# Improving a Minibinder Against a Terminase Small Subunit, One Substitution at a Time

Target, terminase small subunit from *Petrolisthes cinctipes* (possibly one domain of it): MADDDKQMERRAANRGWVTRTSNALADLVAKPDVTTLELEDAIEEFDRRLAALDDTQSAVVMRIVEPDKLETDIEDADRFRRQVRCHRVQASQKLADLLTKTGPPAGPAAHSDNSATDSVMSNII
Starting binder, a 67-residue minibinder: MRRRRRSPREEVLLGAIERIERRLEGAAREYGFSPARLRRWKEEASERPLAQQLIALEYILDRLEAA

Backbone model:
Amino acid sequence: MADDDKQMERRAANRGWVTRTSNALADLVAKPDVTTLELEDAIEEFDRRLAALDDTQSAVVMRIVEPDKLETDIEDADRFRRQVRCHRVQASQKLADLLTKTGPPAGPAAHSDNSATDSVMSNII
Amino acid sequence: MRRRRRSPREEVLLGAIERIERRLEGAAREYGFSPARLRRWKEEASERPLAQQLIALEYILDRLEAA
Repeated sequence: MADDDKQMERRAANRGWVTRTSNALADLVAKPDVTTLELEDAIEEFDRRLAALDDTQSAVVMRIVEPDKLETDIEDADRFRRQVRCHRVQASQKLADLLTKTGPPAGPAAHSDNSATDSVMSNII
Repeated sequence: MRRRRRSPREEVLLGAIERIERRLEGAAREYGFSPARLRRWKEEASERPLAQQLIALEYILDRLEAA
């Protein structure tokens, strides 16, 4: 079986998981009684699935030789990421709102001290 | 002077990287993320294959915009 076909299938599966977890975030955001724990768990799952997608996206891009096909693939991947990102942003906003109103005191997350960015940089390196 | 040859494939990847870097700089200013930290990361990442650089930058942008 060609390795290119396997990587494309893995990416398609990962895009499916990212879509499902993105939709789960949208559903949670819409619930008036959602808890911070529910949002945090769903956000973590989405982020985990997005990281898996990124691994397969990297593998697919590395195998594309033809420049026009590569450019199309990069544009398609960017379009997909924009589509799924909106629910992740909404979930973060909802979580922040809940923490300000009724949850634990607004704390370190309110200032965005770059801890999450440092973790991402470490994992990628 | 050494010759620097870029394949058409490399040009596509570099163009995509440049576009995402501009978006990162805009997002960093809007959300108060340090430009100096972003510059240092980009310099360290430049040793990796271009495809990996692109994917890493997209991931970082998503995390910044979601914060």

Every structure and every effect on binding described here is a plausible computed guess, not a measurement.

The site lies mostly on target helices. One end is greasy, with Val61, Met62, Pro67, Leu70 and Ile74, and includes the loop residues Ile64 and Val65. Further along come the positive charges of Arg81, Arg82, Arg85 and Arg88, with acidic Asp78 beside them and Asp54 and Asp55 on another stretch. The starting binder also touches the target's tail, around Thr117 to Ile124.

The binder has three helices, and helices 1 and 3 make most of the contacts. Val12, Leu13 and Ala16 on helix 1 cover the greasy end, while Asp62 and Glu65 on helix 3 face the arginines. Each candidate below is compared with the parent, meaning the best design so far.

## 1. Glu58 to Phe and Arg63 to Val

This candidate carries two helix 3 substitutions, Glu58 to Phe and Arg63 to Val. The modelled interaction gets weaker, and the parent stays. In the parent, Glu58 only grazes target Arg81, while Arg63 lies against target Val120 and close to the like charge of target Arg88. The candidate has no settled predicted position, so its new contacts can't be read. One possible reason is that Phe58 gives up a negative charge near Arg81.

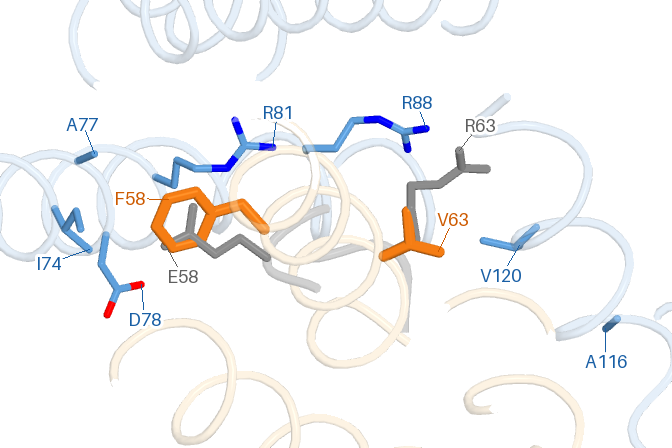
Glu58 to Phe and Arg63 to Val, with the old side chains in gray, the new ones in orange and target residues including Arg81, Arg88 and Val120 in blue. Only one of the repeated predictions is pictured each time, with dashes for its possible hydrogen bonds; the discussion ignores those that don't recur across predictions.

## 2. Glu65 to Leu

Near the end of helix 3, Glu65 to Leu is the only substitution. The modelled interaction gets stronger, and this candidate becomes the parent. Glu65 packs against target Arg85 and forms a salt bridge with it; Leu65 keeps the packing and loses the charge pair. Perhaps a greasy side chain lies better along the carbon part of the arginine, enough to repay the lost attraction.

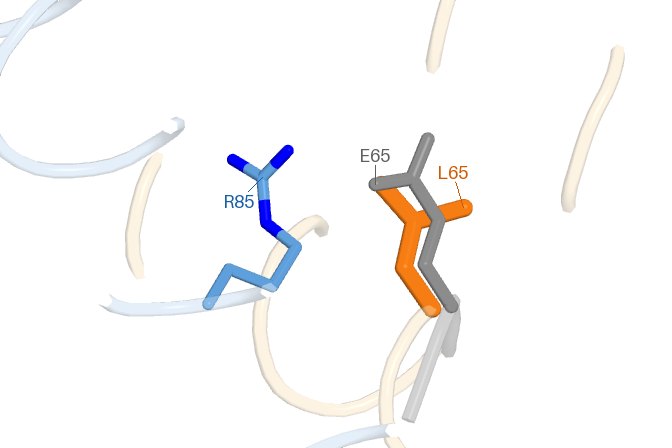
Glu65 to Leu beside target Arg85.

## 3. Leu13 to Met and Glu58 to Gln

Here Leu13 to Met on helix 1 joins Glu58 to Gln on helix 3. The modelled interaction gets weaker, so the parent is kept. Met13 still packs on target Leu70 and adds Val61, and Gln58 still rests on target Arg81. Elsewhere, Arg9 loses its packing on target Val65, and Ala66 loses both its packing on target Arg88 and its backbone hydrogen bond to Ser92. Neutral Gln58 may attract Arg81 less, but the two changes can't be separated.

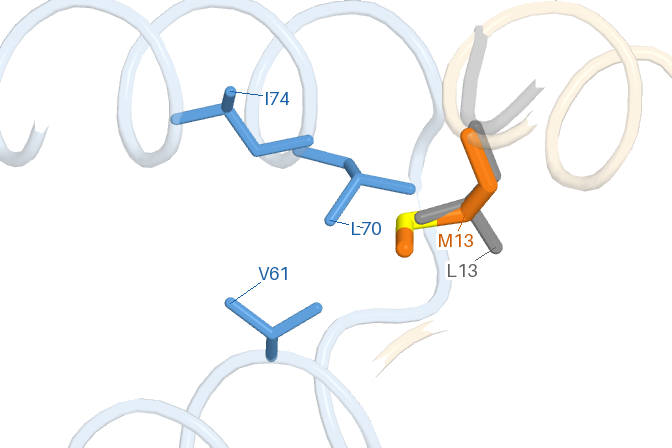
Leu13 to Met near target Val61, Leu70 and Ile74.

## 4. Val12 to Lys and Leu54 to Glu

Val12 to Lys on helix 1 is combined with Leu54 to Glu on helix 3. The modelled interaction gets much weaker, and the parent is unchanged. Val12 normally packs on target Pro67, Leu70 and Glu71, and Leu54 on target Ile74. With both replaced, the prediction no longer settles on one arrangement. A likely reason is that charged side chains fit poorly against this greasy surface, though the pair can't be split.

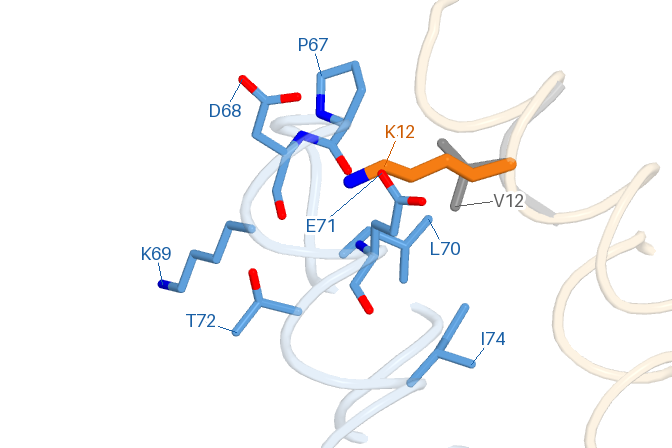
Val12 to Lys, laid onto the earlier design's pose, near target Pro67, Leu70, Glu71 and Ile74.

## 5. Ala51 to Val and Asp62 to Gly

Two helix 3 positions change: Ala51 to Val and Asp62 to Gly. The modelled interaction stays about the same, and the parent remains. Val51 keeps Ala51's packing on target Val61 and Met62 and reaches Ser58 as well. Gly62 gives up the salt bridges that Asp62 makes with target Arg81 and Arg85. The larger greasy side chain may offset the missing charge, but nothing here isolates either effect.

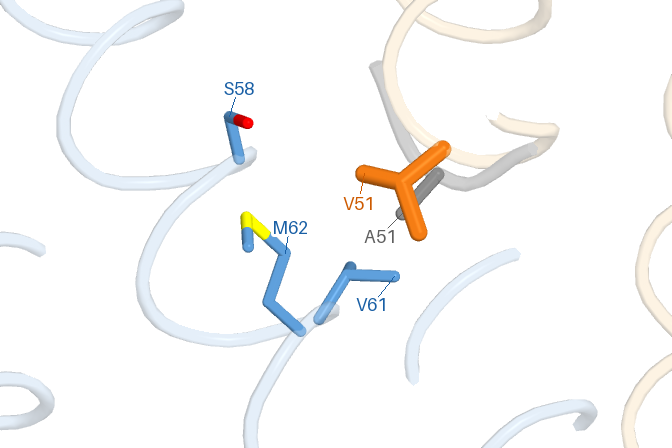
Ala51 to Val near target Ser58, Val61 and Met62.

## 6. Ile60 to Thr and Asp62 to Ile

Ile60 to Thr and Asp62 to Ile sit close together on helix 3. The modelled interaction gets much weaker, leaving the parent in place. In the parent, Ile60 packs on target Met121 and Ile124 in the tail, and Asp62 pairs with target Arg81 and Arg85. The candidate has no dependable pose. Losing the charge at 62 is a doubtful explanation by itself, since Gly62 lost it too; greasy bulk beside the arginines may add to the cost.

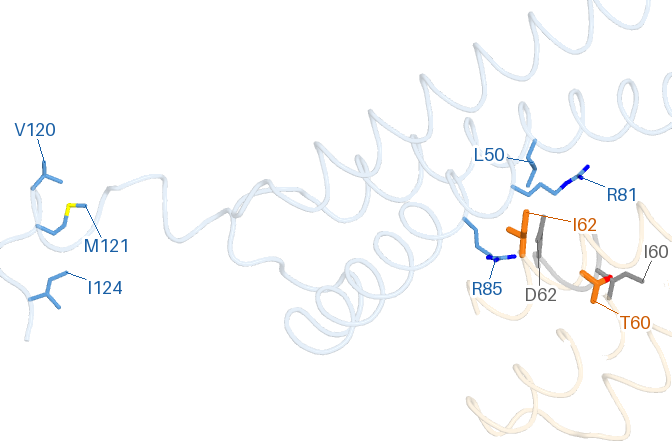
Ile60 to Thr and Asp62 to Ile, with target Arg81, Arg85, Met121 and Ile124 among the residues drawn.

## 7. Glu58 to Asp

A single substitution, Glu58 to Asp, shortens an acidic side chain on helix 3. The modelled interaction gets weaker, and the parent holds. Asp58 still packs on target Arg81 and now forms a salt bridge with it, yet it also comes near the like charge of target Asp78. Ala66 loses its backbone hydrogen bond to target Ser92. Repulsion from Asp78 may cancel what the new salt bridge offers.

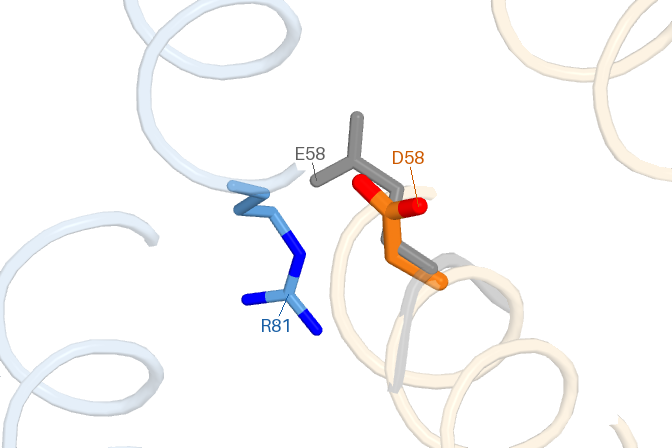
Glu58 to Asp beside target Arg81.

## 8. Ile20 to Lys

Ile20 to Lys is made alone on helix 1. The modelled interaction gets weaker, and the parent carries on. Ile20 has no steady contact with the target, whereas Lys20 forms a salt bridge with target Asp78. But Arg23 loses its own salt bridge with that same aspartate, Glu58 comes close to Asp78, and Ala66 again loses its bond to Ser92. Two positive side chains probably compete for one acidic partner.

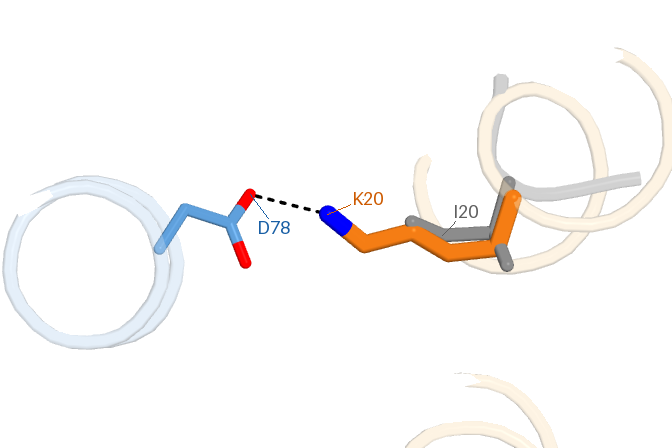
Ile20 to Lys beside target Asp78.

## 9. Tyr59 to Arg and Ala66 to Thr

Helix 3 takes Tyr59 to Arg together with Ala66 to Thr. The modelled interaction gets stronger, and the candidate becomes the parent. Tyr59 packs on target Val120, while Arg59 turns to target Asp54, packing on it and forming a salt bridge. Thr66 keeps the packing on target Arg88 and adds Val89, without the backbone bond to Ser92. Arg37 loses its contact with target Asp118. The new opposite-charge pair at Asp54 is a plausible source of the gain, although Thr66 may share it.

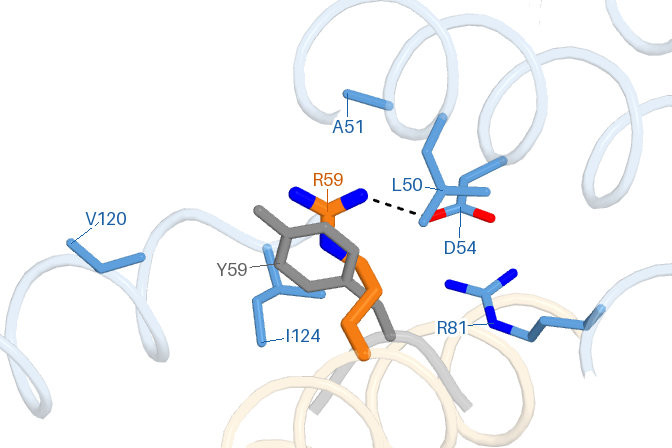
Tyr59 to Arg, with target Asp54 and Val120 among the residues drawn.

## 10. Leu13 to Lys and Gln52 to Glu

Leu13 to Lys on helix 1 comes with Gln52 to Glu on helix 3. The modelled interaction gets much weaker, so the parent stands. Leu13 packs on target Leu70; Gln52 has only faint contact with target Ser58 and Met62. No reliable pose emerges for the candidate. The likelier problem is a charge placed where a greasy side chain met Leu70, but Glu52 can't be excluded.

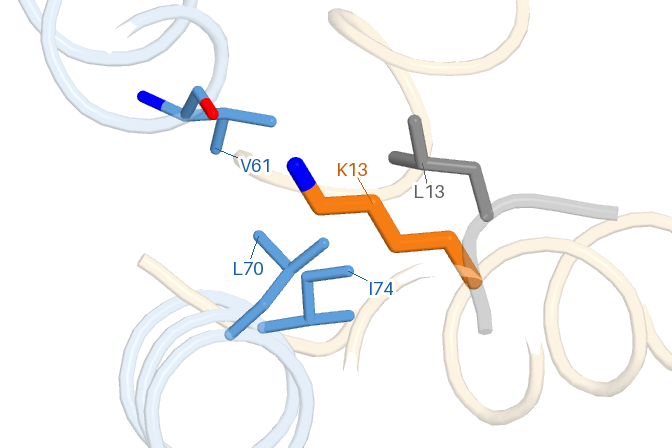
Leu13 to Lys, laid onto the earlier design's pose, near target Val61, Leu70 and Ile74.

## 11. Pro35 to Asp, Gln52 to Glu and Ile55 to Arg

Three substitutions arrive at once: Pro35 to Asp on helix 2, and Gln52 to Glu and Ile55 to Arg on helix 3. The modelled interaction gets much weaker, and the parent is retained. Position 35 touches nothing before or after, and Glu52 loses Gln52's faint contacts. Ile55 packs on target Asp54, Gln57 and Ser58; Arg55 keeps Asp54 and hydrogen-bonds to Ser58, but loses the packing on Gln57. Glu58 also loses its salt bridge with target Arg81. A bulky charge may suit this packed spot poorly.

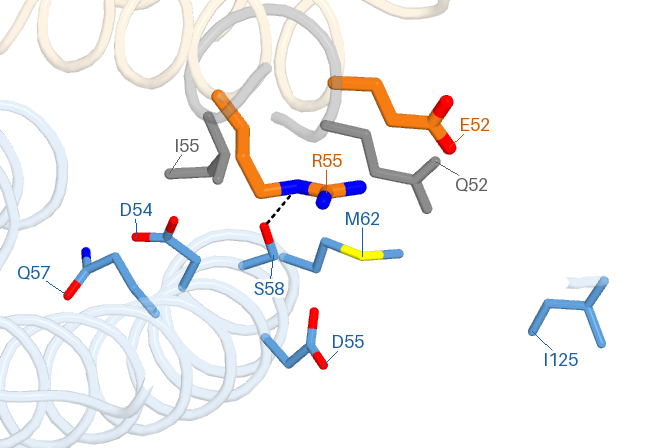
Ile55 to Arg and Gln52 to Glu, with target Asp54, Gln57, Ser58 and Met62 among the residues drawn.

## 12. Gln53 to His and Glu58 to Asp

On helix 3, Gln53 to His is paired with Glu58 to Asp. The modelled interaction gets stronger, and the candidate takes over as the parent. Position 53 has no steady target contact either way. Asp58 still packs on target Arg81 and sits near Asp78, but lacks the salt bridge Glu58 makes with Arg81. Leu61 gains packing on target Arg85. These contacts don't clearly explain the gain. Asp58 fared worse alone in an earlier parent, so its value seems to depend on its surroundings.

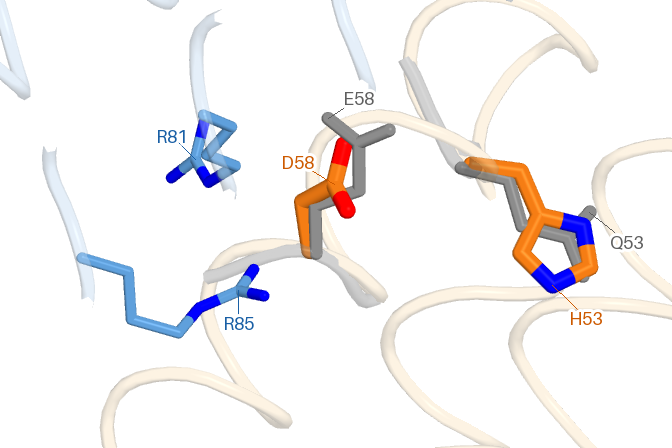
Glu58 to Asp and Gln53 to His, the old binder laid onto the new pose, near target Arg81 and Arg85.

## 13. Tyr31 to Asn, Leu54 to Val and Leu65 to Trp

This candidate combines Tyr31 to Asn on helix 1 with Leu54 to Val and Leu65 to Trp on helix 3. The modelled interaction gets much weaker, and the parent survives. Position 31 touches nothing in either version. Val54 loses Leu54's packing on target Ile74, Trp65 still packs on target Arg85, and Leu61 lets go of Arg85. The shorter Val54 may leave Ile74 poorly covered, though Trp65's bulk could also matter.

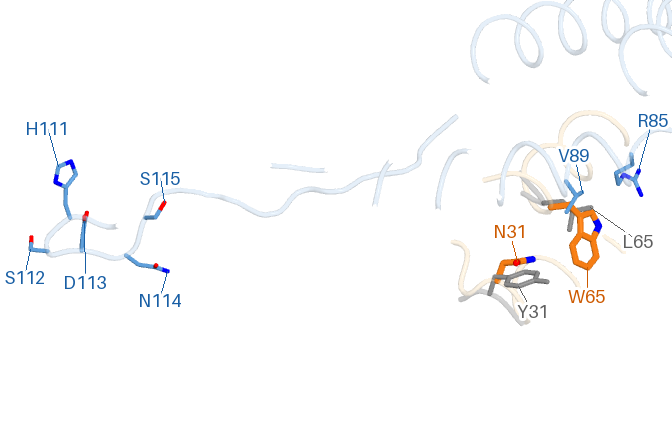
Leu65 to Trp and Tyr31 to Asn, with target Arg85, Val89 and residues His111 to Ser115 drawn.

## 14. Arg4 to Glu, Ile20 to Lys and Arg23 to Glu

Arg4 to Glu in the leading loop accompanies Ile20 to Lys and Arg23 to Glu on helix 1. The modelled interaction gets stronger, and this candidate is the new parent. Position 4 has no steady contact. Lys20 forms a salt bridge with target Asp78, the partner Arg23 used to have, and Glu23 forms one with target Arg82. Each still has a like charge nearby. Lys20 alone was weaker when Arg23 remained; changing 23 to an acid plausibly removes that competition.

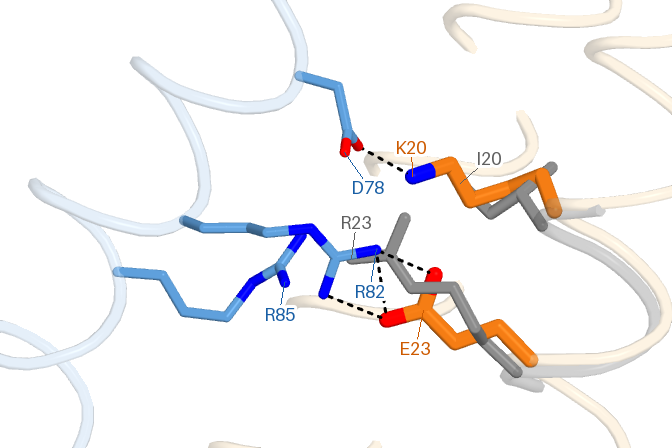
Arg23 to Glu and Ile20 to Lys near target Asp78, Arg82 and Arg85.

## 15. Thr66 to Asp

Thr66 to Asp, near the end of helix 3, stands alone. The modelled interaction is essentially unchanged, and the parent stays put. Thr66 packs on target Arg88 and Val89; Asp66 forms salt bridges with Arg85 and Arg88 but loses Val89. Asp62 gains packing on Arg85 as Leu61 loses it. The added charge pairs may simply be balanced by the lost packing.

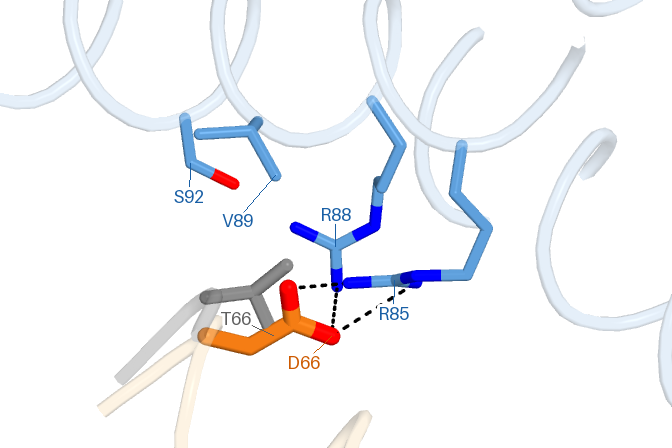
Thr66 to Asp near target Arg85, Arg88, Val89 and Ser92.

## 16. Ala51 to Ser and Asp58 to Tyr

Ala51 to Ser and Asp58 to Tyr both fall on helix 3. The modelled interaction gets weaker, and the parent is not replaced. Ser51 packs on target Val61 just as Ala51 does. Tyr58 hydrogen-bonds to target Asp78 and packs on both Asp78 and Arg81, so it makes more contacts than Asp58. It brings no negative charge to the arginines, however, which may be why the extra contact doesn't help.

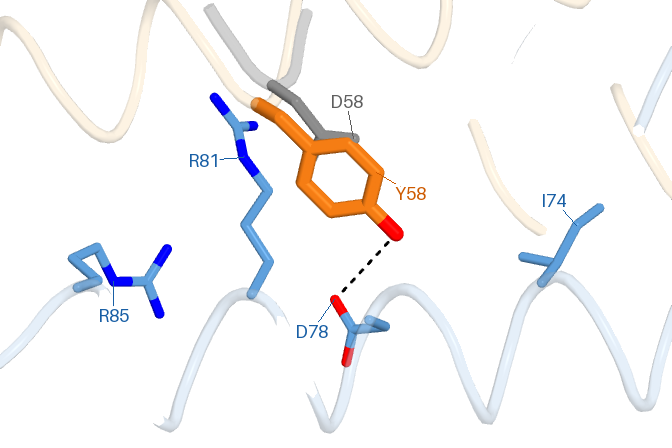
Asp58 to Tyr near target Ile74, Asp78, Arg81 and Arg85.

## 17. Leu13 to Ala and Asp58 to Gly

Leu13 to Ala on helix 1 is tried with Asp58 to Gly on helix 3. The modelled interaction gets weaker, and the parent persists. Ala13 loses the packing on target Leu70, and Gly58 has only slight contact with target Arg81 and Arg85. Lys20 also moves near the like charge of Arg85. Both new side chains are probably too small to replace what was there, and their shares can't be told apart.

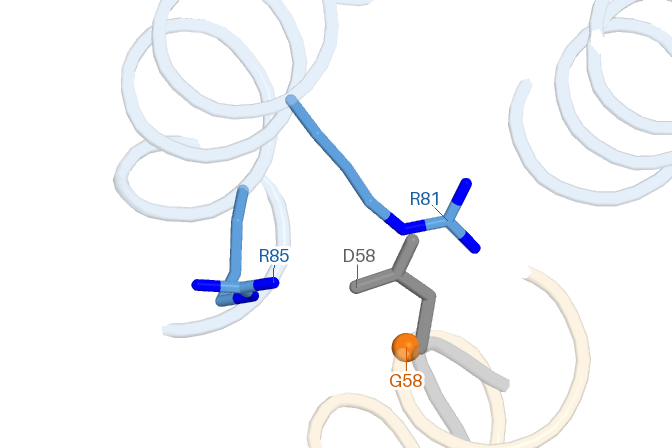
Asp58 to Gly near target Arg81 and Arg85.

## 18. Ala16 to Leu

Ala16 to Leu enlarges one greasy side chain on helix 1. The modelled interaction holds level, and the parent is kept. Both residues pack on target Ile74. With Leu16, Arg9 loses its side-chain hydrogen bond to the backbone of target Met62, and Ala51 loses its packing on target Val61. The extra bulk may shift its neighbors slightly, cancelling any benefit.

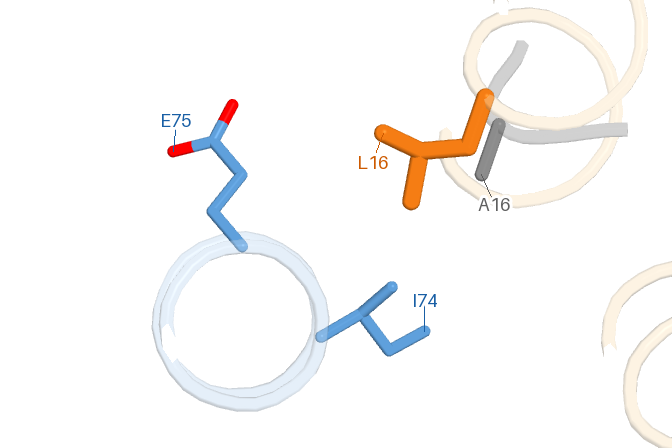
Ala16 to Leu near target Ile74 and Glu75.

## The overall best design

The best design is the candidate with Glu4, Lys20 and Glu23, which also carries His53, Asp58, Arg59, Leu65 and Thr66 from earlier parents. Its modelled interaction is much stronger than the starting binder's.

Final binder: MRRERRSPREEVLLGAIERKERELEGAAREYGFSPARLRRWKEEASERPLAQHLIALDRILDRLLTA

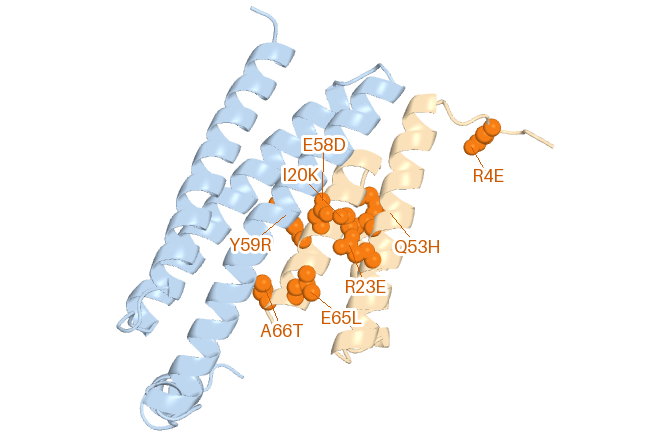
The whole complex, with the target in pale blue, the binder in pale orange and the side chains that differ from the start as orange spheres.

## What this target wants from a binder

The predictions favor a greasy helix 1 face against target Pro67, Leu70 and Ile74, built from Val12, Leu13 and Ala16. Met, Lys and Ala at 13 all appear in weaker candidates, though always with a partner change. Arg9 adds side-chain hydrogen bonds to the target's backbone. On helix 3, Leu54 and Ile55 do similar packing work, and candidates that alter them fare much worse, again in combinations.

Around the arginines, acidic side chains seem useful at 23, 58 and 62, but not everywhere: Leu65 beats Glu65 in a direct test, and Asp66 gains nothing over Thr66. The case for Asp58 and Asp62 is less firm, because Asp58 depends on its surroundings and Gly62 was tolerated beside Val51. Positive side chains suit the acidic spots, with Arg59 facing target Asp54 and Asp55, and Lys20 facing Asp78 when residue 23 is acidic.

The predictions advise against charges on the greasy face, against two like charges sharing one partner, and against assuming that an added contact means a stronger interaction.